Q: The target is UPF0301 protein CMF62_06995 from Pseudomonadota, possibly a single domain of it.

Target sequence: MQDADKFMTGLQNTLLVASPALNDTPWENTVIYICSHTEEGTMGVVINRPLEDITFTEITSELEIPRSSSAGDPVIFSGGPVEINRGFVLHNDGYQHESTMRIAPNINLSATSDIVTAIARGTAPEDLNFCLGYSGWDSGQLEQELVENSWFTLSADTDILYKTPPEQRHDACMKKLGLDPSRISVPHGSA

Starting minibinder: MALLFKMQLKYFAEEEGISEEELLERLKKAAQEEGYTEEEIEEIIDSDEKSGDFFFYFYSKLRQ

This is the structural model for those sequences.
Amino acid sequence: MQDADKFMTGLQNTLLVASPALNDTPWENTVIYICSHTEEGTMGVVINRPLEDITFTEITSELEIPRSSSAGDPVIFSGGPVEINRGFVLHNDGYQHESTMRIAPNINLSATSDIVTAIARGTAPEDLNFCLGYSGWDSGQLEQELVENSWFTLSADTDILYKTPPEQRHDACMKKLGLDPSRISVPHGSA
Amino acid sequence: MALLFKMQLKYFAEEEGISEEELLERLKKAAQEEGYTEEEIEEIIDSDEKSGDFFFYFYSKLRQ
């Protein structure tokens, strides 16, 4: 069990990496970027679950936002079950709006329609994760899950966020943690 | 209060150098000046769907 003091200093700008304890749950193999972590609760977005049935074109059509020929076409992720009709876009410092919240150097959160318009015009950075919905934890809930070893924690890494294909992100995190399952190759659990 | 609204409140209060409570009070006052009742405001800020847009609209008015 890790020292409780880690939980008290905040986990904003951290990656939660699903441990084997979450196998056979809806959270299996997820990687979650933590946008905000306070005593009142925690907000994060899953960054490795693409939605196969929703495209950026459908989002812009629904919002009646015109697309230019240079428009981006980002993969759309399920960020979590809360507010599934709102975009929560993590992106680099190449875009700023008065509603944009800076989480860390080169990691920003935009959650209003301005970012959708920028993507549609081809003026937003390509380094982005477009998530529908977010994951929320009540006060104390994430901390209890950490005590139960449900998640490994890893400092945020823009290479993982922006340059690593979604299907490789969990393994990339495990590799950085020194827990790469391909090198262990055993049938019993690890953590 | 919805988690997105809480995050917005914390972030922008730090940007302004004021407490979250003071920023919340300013947002509520701005909304009341446009005819929102206190009951309507409380319902909106508890709403996952509405609270983010409420924050952005009234915060941008405070910054003008």

A: All structures and binding outcomes here are computed predictions, and none has been measured.

Q: How would binding shift if the binder took on Phe56→Gln?

A: It is predicted to strengthen, making this variant the incumbent. In the binder's fourth helix, Phe56 lies against the target's His97, Glu98, Ser99 and Thr112. Glutamine keeps only Ser99 and Thr112, but binder Ser60 gains a hydrogen bond to target Glu98. That bond may help, as may a polar side chain on this polar patch.

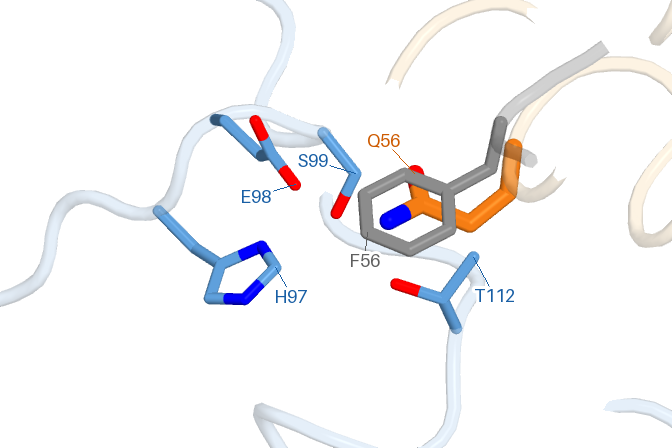
Phe56→Gln beside target His97, Glu98, Ser99 and Thr112, with the old side chain gray, the new one orange and target residues blue. Each close-up shows one of several predicted models, with close polar atoms joined by dashes; only those that persist from model to model count as bonds in the text.

Q: Could Met7→Tyr boost binding?

A: No, it is predicted to reduce binding sharply. Met7, in the binder's first helix, nestles among target Cys35, Ser36, Met101, Ile103 and Leu109. With tyrosine, no reliable bound arrangement emerges. A rigid ring may not fit where flexible methionine does.

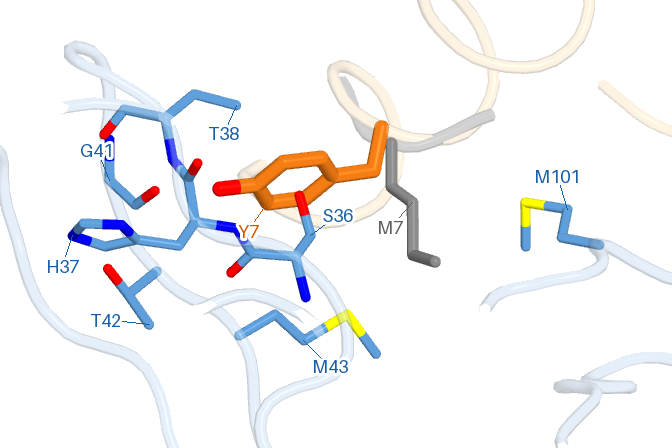
Met7→Tyr laid onto the earlier pose, near target Ser36, Thr38, Met43 and Met101.

Q: Is Asp48→Gly an upgrade over the incumbent?

A: No, it's predicted to be a sideways move. Asp48, in a binder loop, touches target Val82 and the like-charged Glu83. Glycine only grazes Glu83. Lost packing may offset the relief from repulsion, or both may matter little.

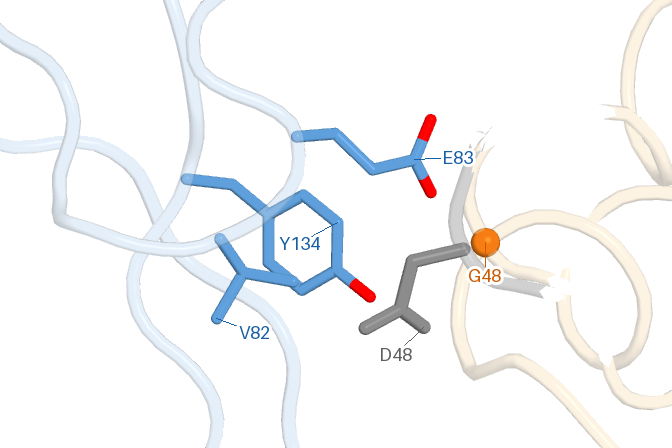
Asp48→Gly near target Val82 and Glu83.

Q: What would Phe12→Gln do to binding?

A: Binding is expected to weaken greatly. The binder's Phe12, in the first helix, rests on target Ser99 and Met101, and the glutamine variant cannot be placed with confidence. A polar amide is probably a poor substitute for a ring covering methionine.

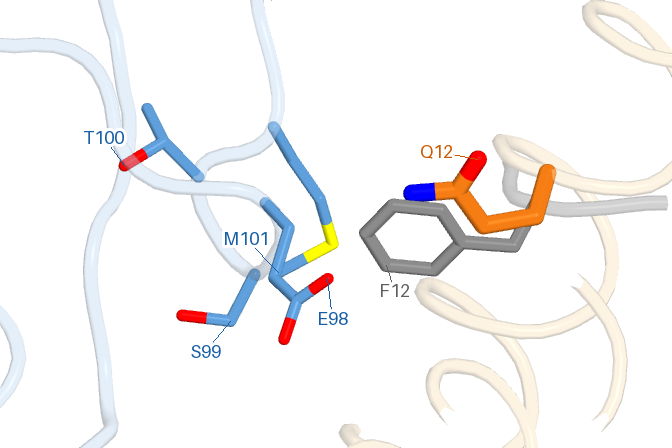
Phe12→Gln beside target Ser99 and Met101.

Q: Could Glu49→Asp tighten binding?

A: No, predicted binding stays level. Either acid at this binder loop position only brushes target Glu83 and Arg86, so shortening the side chain appears to change little.

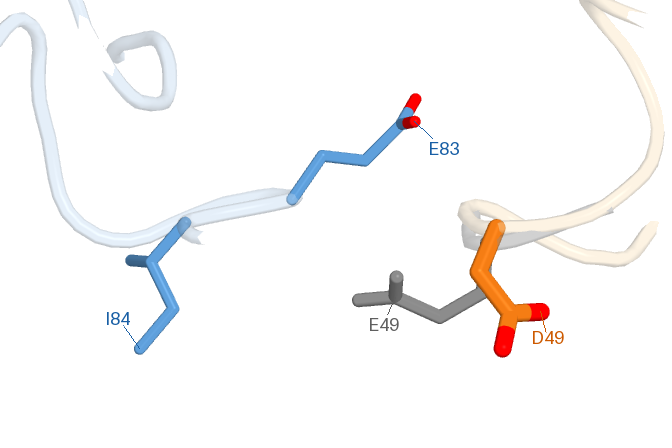
Glu49→Asp near target Glu83 and Ile84.

Q: Does Met7→Val improve on the incumbent?

A: No, it's a predicted downgrade. Valine keeps target Ser36 and Met101 and picks up Met43, but loses Cys35, Ile103 and Leu109. Binder Leu3 also gains Met43, while binder Asp48 leaves Val82. The short, branched side chain seems unable to reach the far end of methionine's pocket.

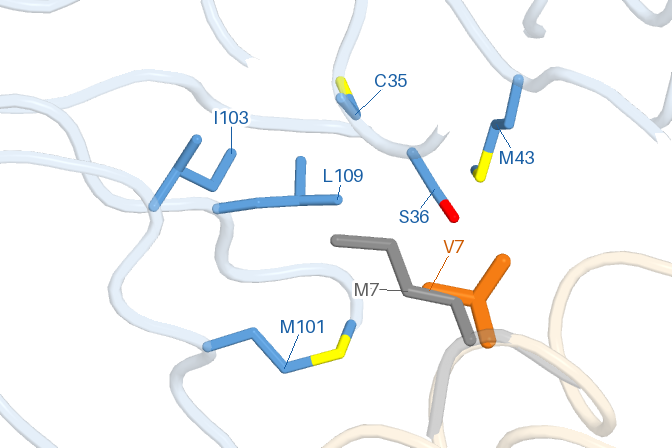
Met7→Val among target Cys35, Ser36, Met43, Met101, Ile103 and Leu109.

Q: How would binding respond to Gln56→Thr?

A: It is not expected to shift. Threonine holds on to target Thr112 and lets go of Ser99, and binder Asp48 is no longer close to the like charge of target Glu83. Position 56 appears to tolerate a smaller polar residue, but Gln56 stays.

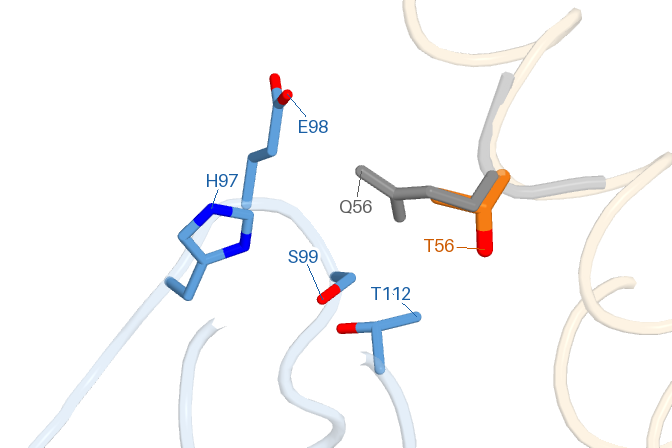
Gln56→Thr near target Ser99 and Thr112.

Q: Could Lys10→Ala + Phe12→Tyr + Ser60→Met boost binding?

A: No, the combination is predicted to cut binding severely. In the incumbent, Lys10 leans on target Thr38, Phe12 covers Ser99 and Met101, and Ser60 hydrogen-bonds to Glu98. The variant yields no dependable docking. It trims the lysine, adds a hydroxyl to the ring and removes the serine's, and none of these can be blamed alone.

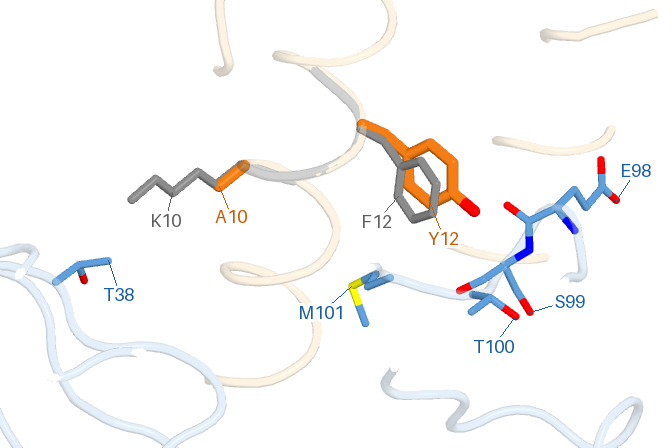
Phe12→Tyr and Lys10→Ala laid onto the earlier pose, near target Thr38, Ser99 and Met101.

Q: Is Leu3→Pro + Asp48→Glu + Ser60→Gly an upgrade?

A: No, it's predicted to be a large downgrade. Binder Leu3 lies against target Gly41, Tyr134 and Gly136, whereas proline keeps only Tyr134. Glu48 still touches target Val82 and Glu83, and Gly60 gives up the hydrogen bond to Glu98. Lost packing near the start of the first helix and a helix-weakening glycine in the fourth could both contribute.

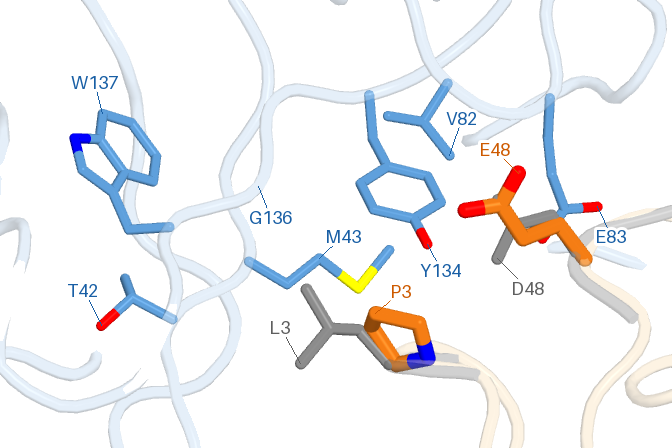
Leu3→Pro and Asp48→Glu near target Val82, Glu83, Tyr134 and Gly136.

Q: How would binding shift with Leu4→Phe?

A: It is predicted to strengthen greatly, and this variant becomes the incumbent. Leu4, in the binder's first helix, touches target Arg86, Phe88 and Ala111. Phenylalanine keeps these and also reaches Met43, Met101 and Tyr134. The ring seems to fill a largely hydrophobic hollow, lined with aromatics and methionines, that leucine leaves partly empty.

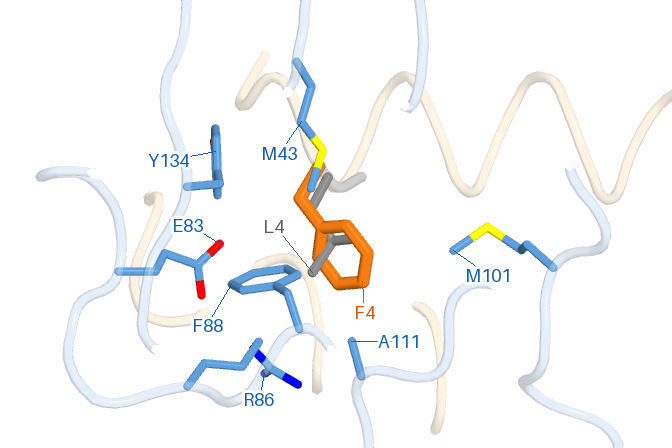
Leu4→Phe among target Met43, Arg86, Phe88, Met101, Ala111 and Tyr134.

Q: Could Asp48→Glu by itself boost binding?

A: No, modelled binding holds steady. Aspartate touches target Val82 and Glu83, and glutamate only Val82. As with glycine, the loop seems indifferent. This suggests that Leu3→Pro, Ser60→Gly or both drive the loss in the earlier combination, though that variant lacks Phe4.

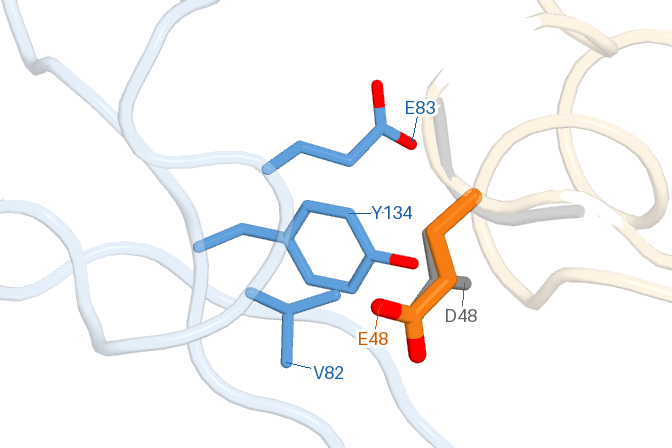
Asp48→Glu near target Val82 and Glu83.

Q: Does Ser60→Ile beat the incumbent?

A: No, it's an expected downgrade. By now the binder's Ser60 only skims target Glu98, while isoleucine presses against it. Crowding a carboxylate with a nonpolar group may cost it water without supplying a polar partner, so added contact need not help.

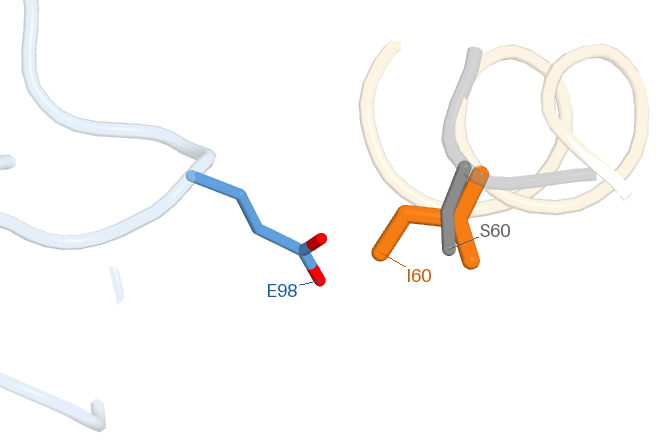
Ser60→Ile beside target Glu98.

Q: What would Phe4→Tyr do to binding?

A: Predicted binding is about the same, so Phe4 stays. Both rings meet target Met43, Arg86, Phe88, Met101, Ala111 and Tyr134. The ring appears to do the work, with the hydroxyl accommodated at no clear gain.

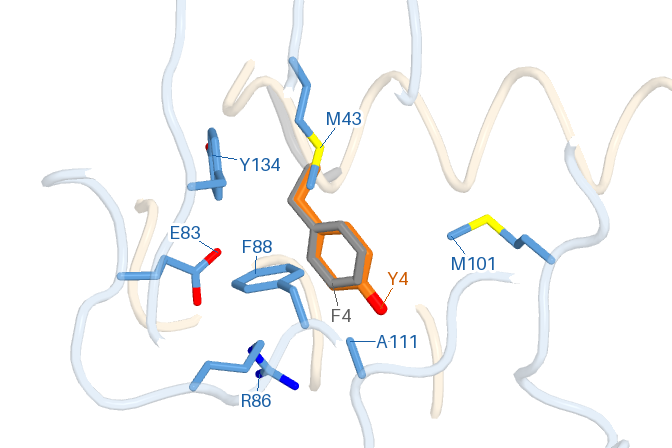
Phe4→Tyr among target Met43, Arg86, Phe88, Met101, Ala111 and Tyr134.

Q: Could Met7→Leu raise affinity?

A: No, computed affinity falls steeply. Leucine retains target Ser36 and Met101 but misses Cys35, Ile103 and Leu109, as valine does. Since leucine is hydrophobic and close to methionine in size, the pocket probably selects for a long, unbranched shape.

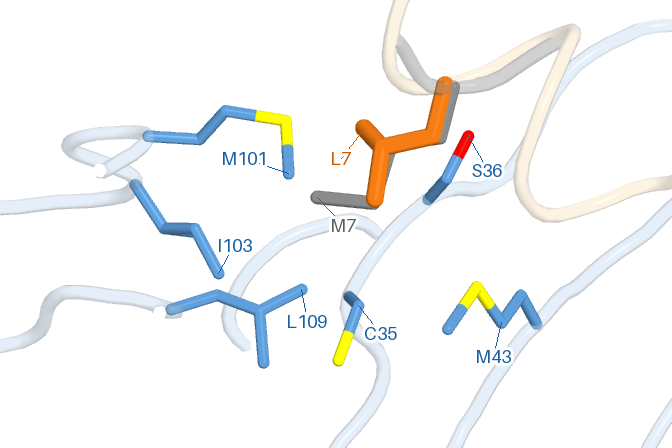
Met7→Leu among target Cys35, Ser36, Met101, Ile103 and Leu109.

Q: Is Met7→Gly an upgrade over the incumbent?

A: No, it's a large predicted downgrade. The binder adopts a different pose, with Gly7 away from methionine's pocket and in only faint contact with target Leu51 and Ile54. Removing the side chain presumably takes away an anchor and may loosen the helix too.

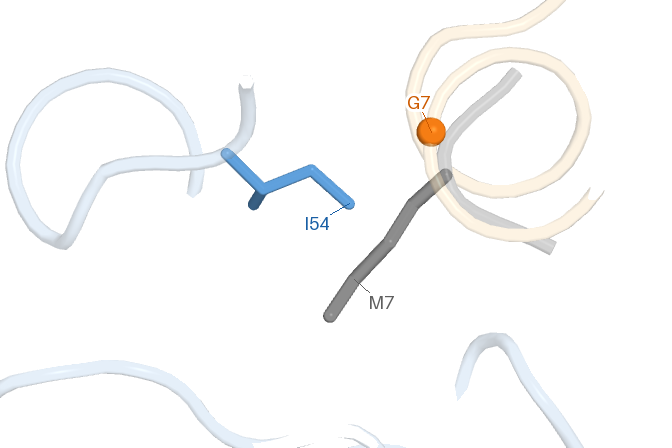
Met7→Gly with the old binder laid onto the new pose, near target Ile54.

Q: How would binding shift with Gln8→Met + Gly52→Ala + Gln56→Tyr?

A: It is expected to strengthen, and this variant takes over as the incumbent. Met8, in the first helix, touches target Met101 as glutamine does, but offers a less polar surface. In the fourth helix, Ala52 settles against target Arg86, which glycine hardly reaches, and alanine generally favors a helix. Tyr56 spans target Ser99 and Thr112, where glutamine at this stage touches only Thr112. Meanwhile, binder Phe4 loses Arg86 and binder Asp48 loses Glu83. No single mutation can take the credit, though the result suggests that a ring at position 56 is not inherently harmful.

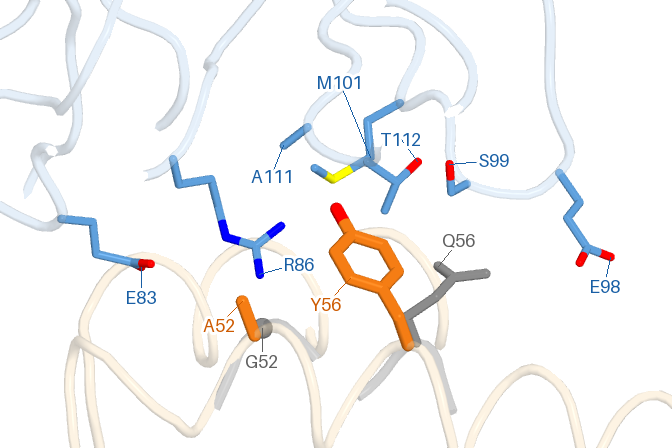
Gln56→Tyr and Gly52→Ala near target Arg86, Ser99 and Thr112.

Q: Could Tyr11→Arg boost binding?

A: No, it is predicted to weaken binding greatly. Tyr11, in the binder's first helix, lies on target Met101 and Arg102 and hydrogen-bonds to the Arg102 backbone. Arginine keeps Met101 but bonds instead to target Gln12 and the Cys35 backbone, and binder Lys10 loses target Thr38. The new bonds apparently cannot replace the ring's packing and its hold on that strand.

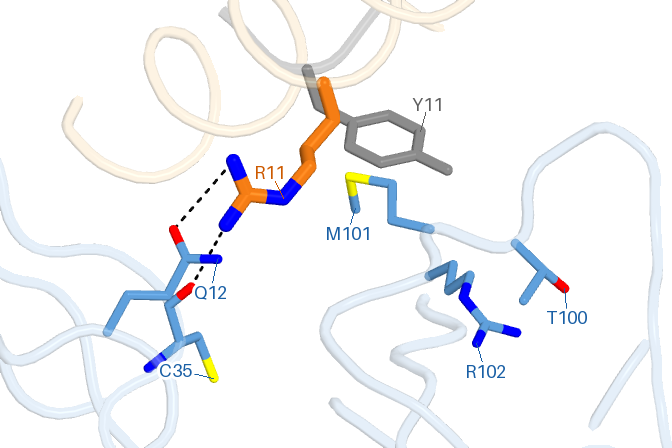
Tyr11→Arg near target Gln12, Cys35, Met101 and Arg102.

Q: Which design comes out best overall?

A: The one carrying Leu4→Phe + Gln8→Met + Gly52→Ala + Phe56→Tyr relative to the start. It is predicted to bind far better than the starting design, with a confidently modelled interface.

Final sequence: MALFFKMMLKYFAEEEGISEEELLERLKKAAQEEGYTEEEIEEIIDSDEKSADFFYYFYSKLRQ

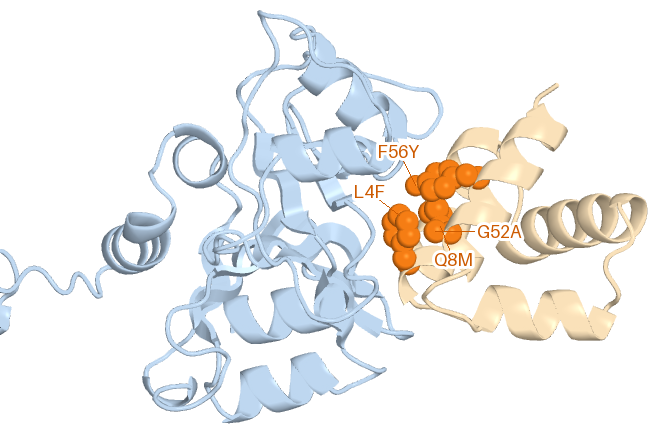
The final complex, with the target pale blue, the binder pale orange and side chains that differ from the start as orange spheres.

Q: What does this target want from a binder?

A: The predictions favor a first helix that fits closely onto the target's strands around Met101. Binder position 4 wants an aromatic ring, phenylalanine or tyrosine, reaching target Met43, Phe88 and Tyr134. Position 7 wants methionine, extending to target Cys35, Ile103 and Leu109. Tyr11, with its bond to the target's Arg102 backbone, and Phe12, over target Met101, are best kept. Leu3, Met8 and Lys10 complete this face, though their separate contributions are unresolved.

The fourth helix adds support, with Ala52 against target Arg86, Tyr56 on Ser99 and Thr112, and salt bridges from binder Asp53 to Arg86 and binder Arg63 to Glu98. Position 56 accepts some variety, and loop positions 48 and 49 seem permissive.

The predictions argue against branched, aromatic or absent side chains at position 7, trading the rings at 11 and 12 for arginine and glutamine respectively, and putting a bulky nonpolar residue at 60 against target Glu98.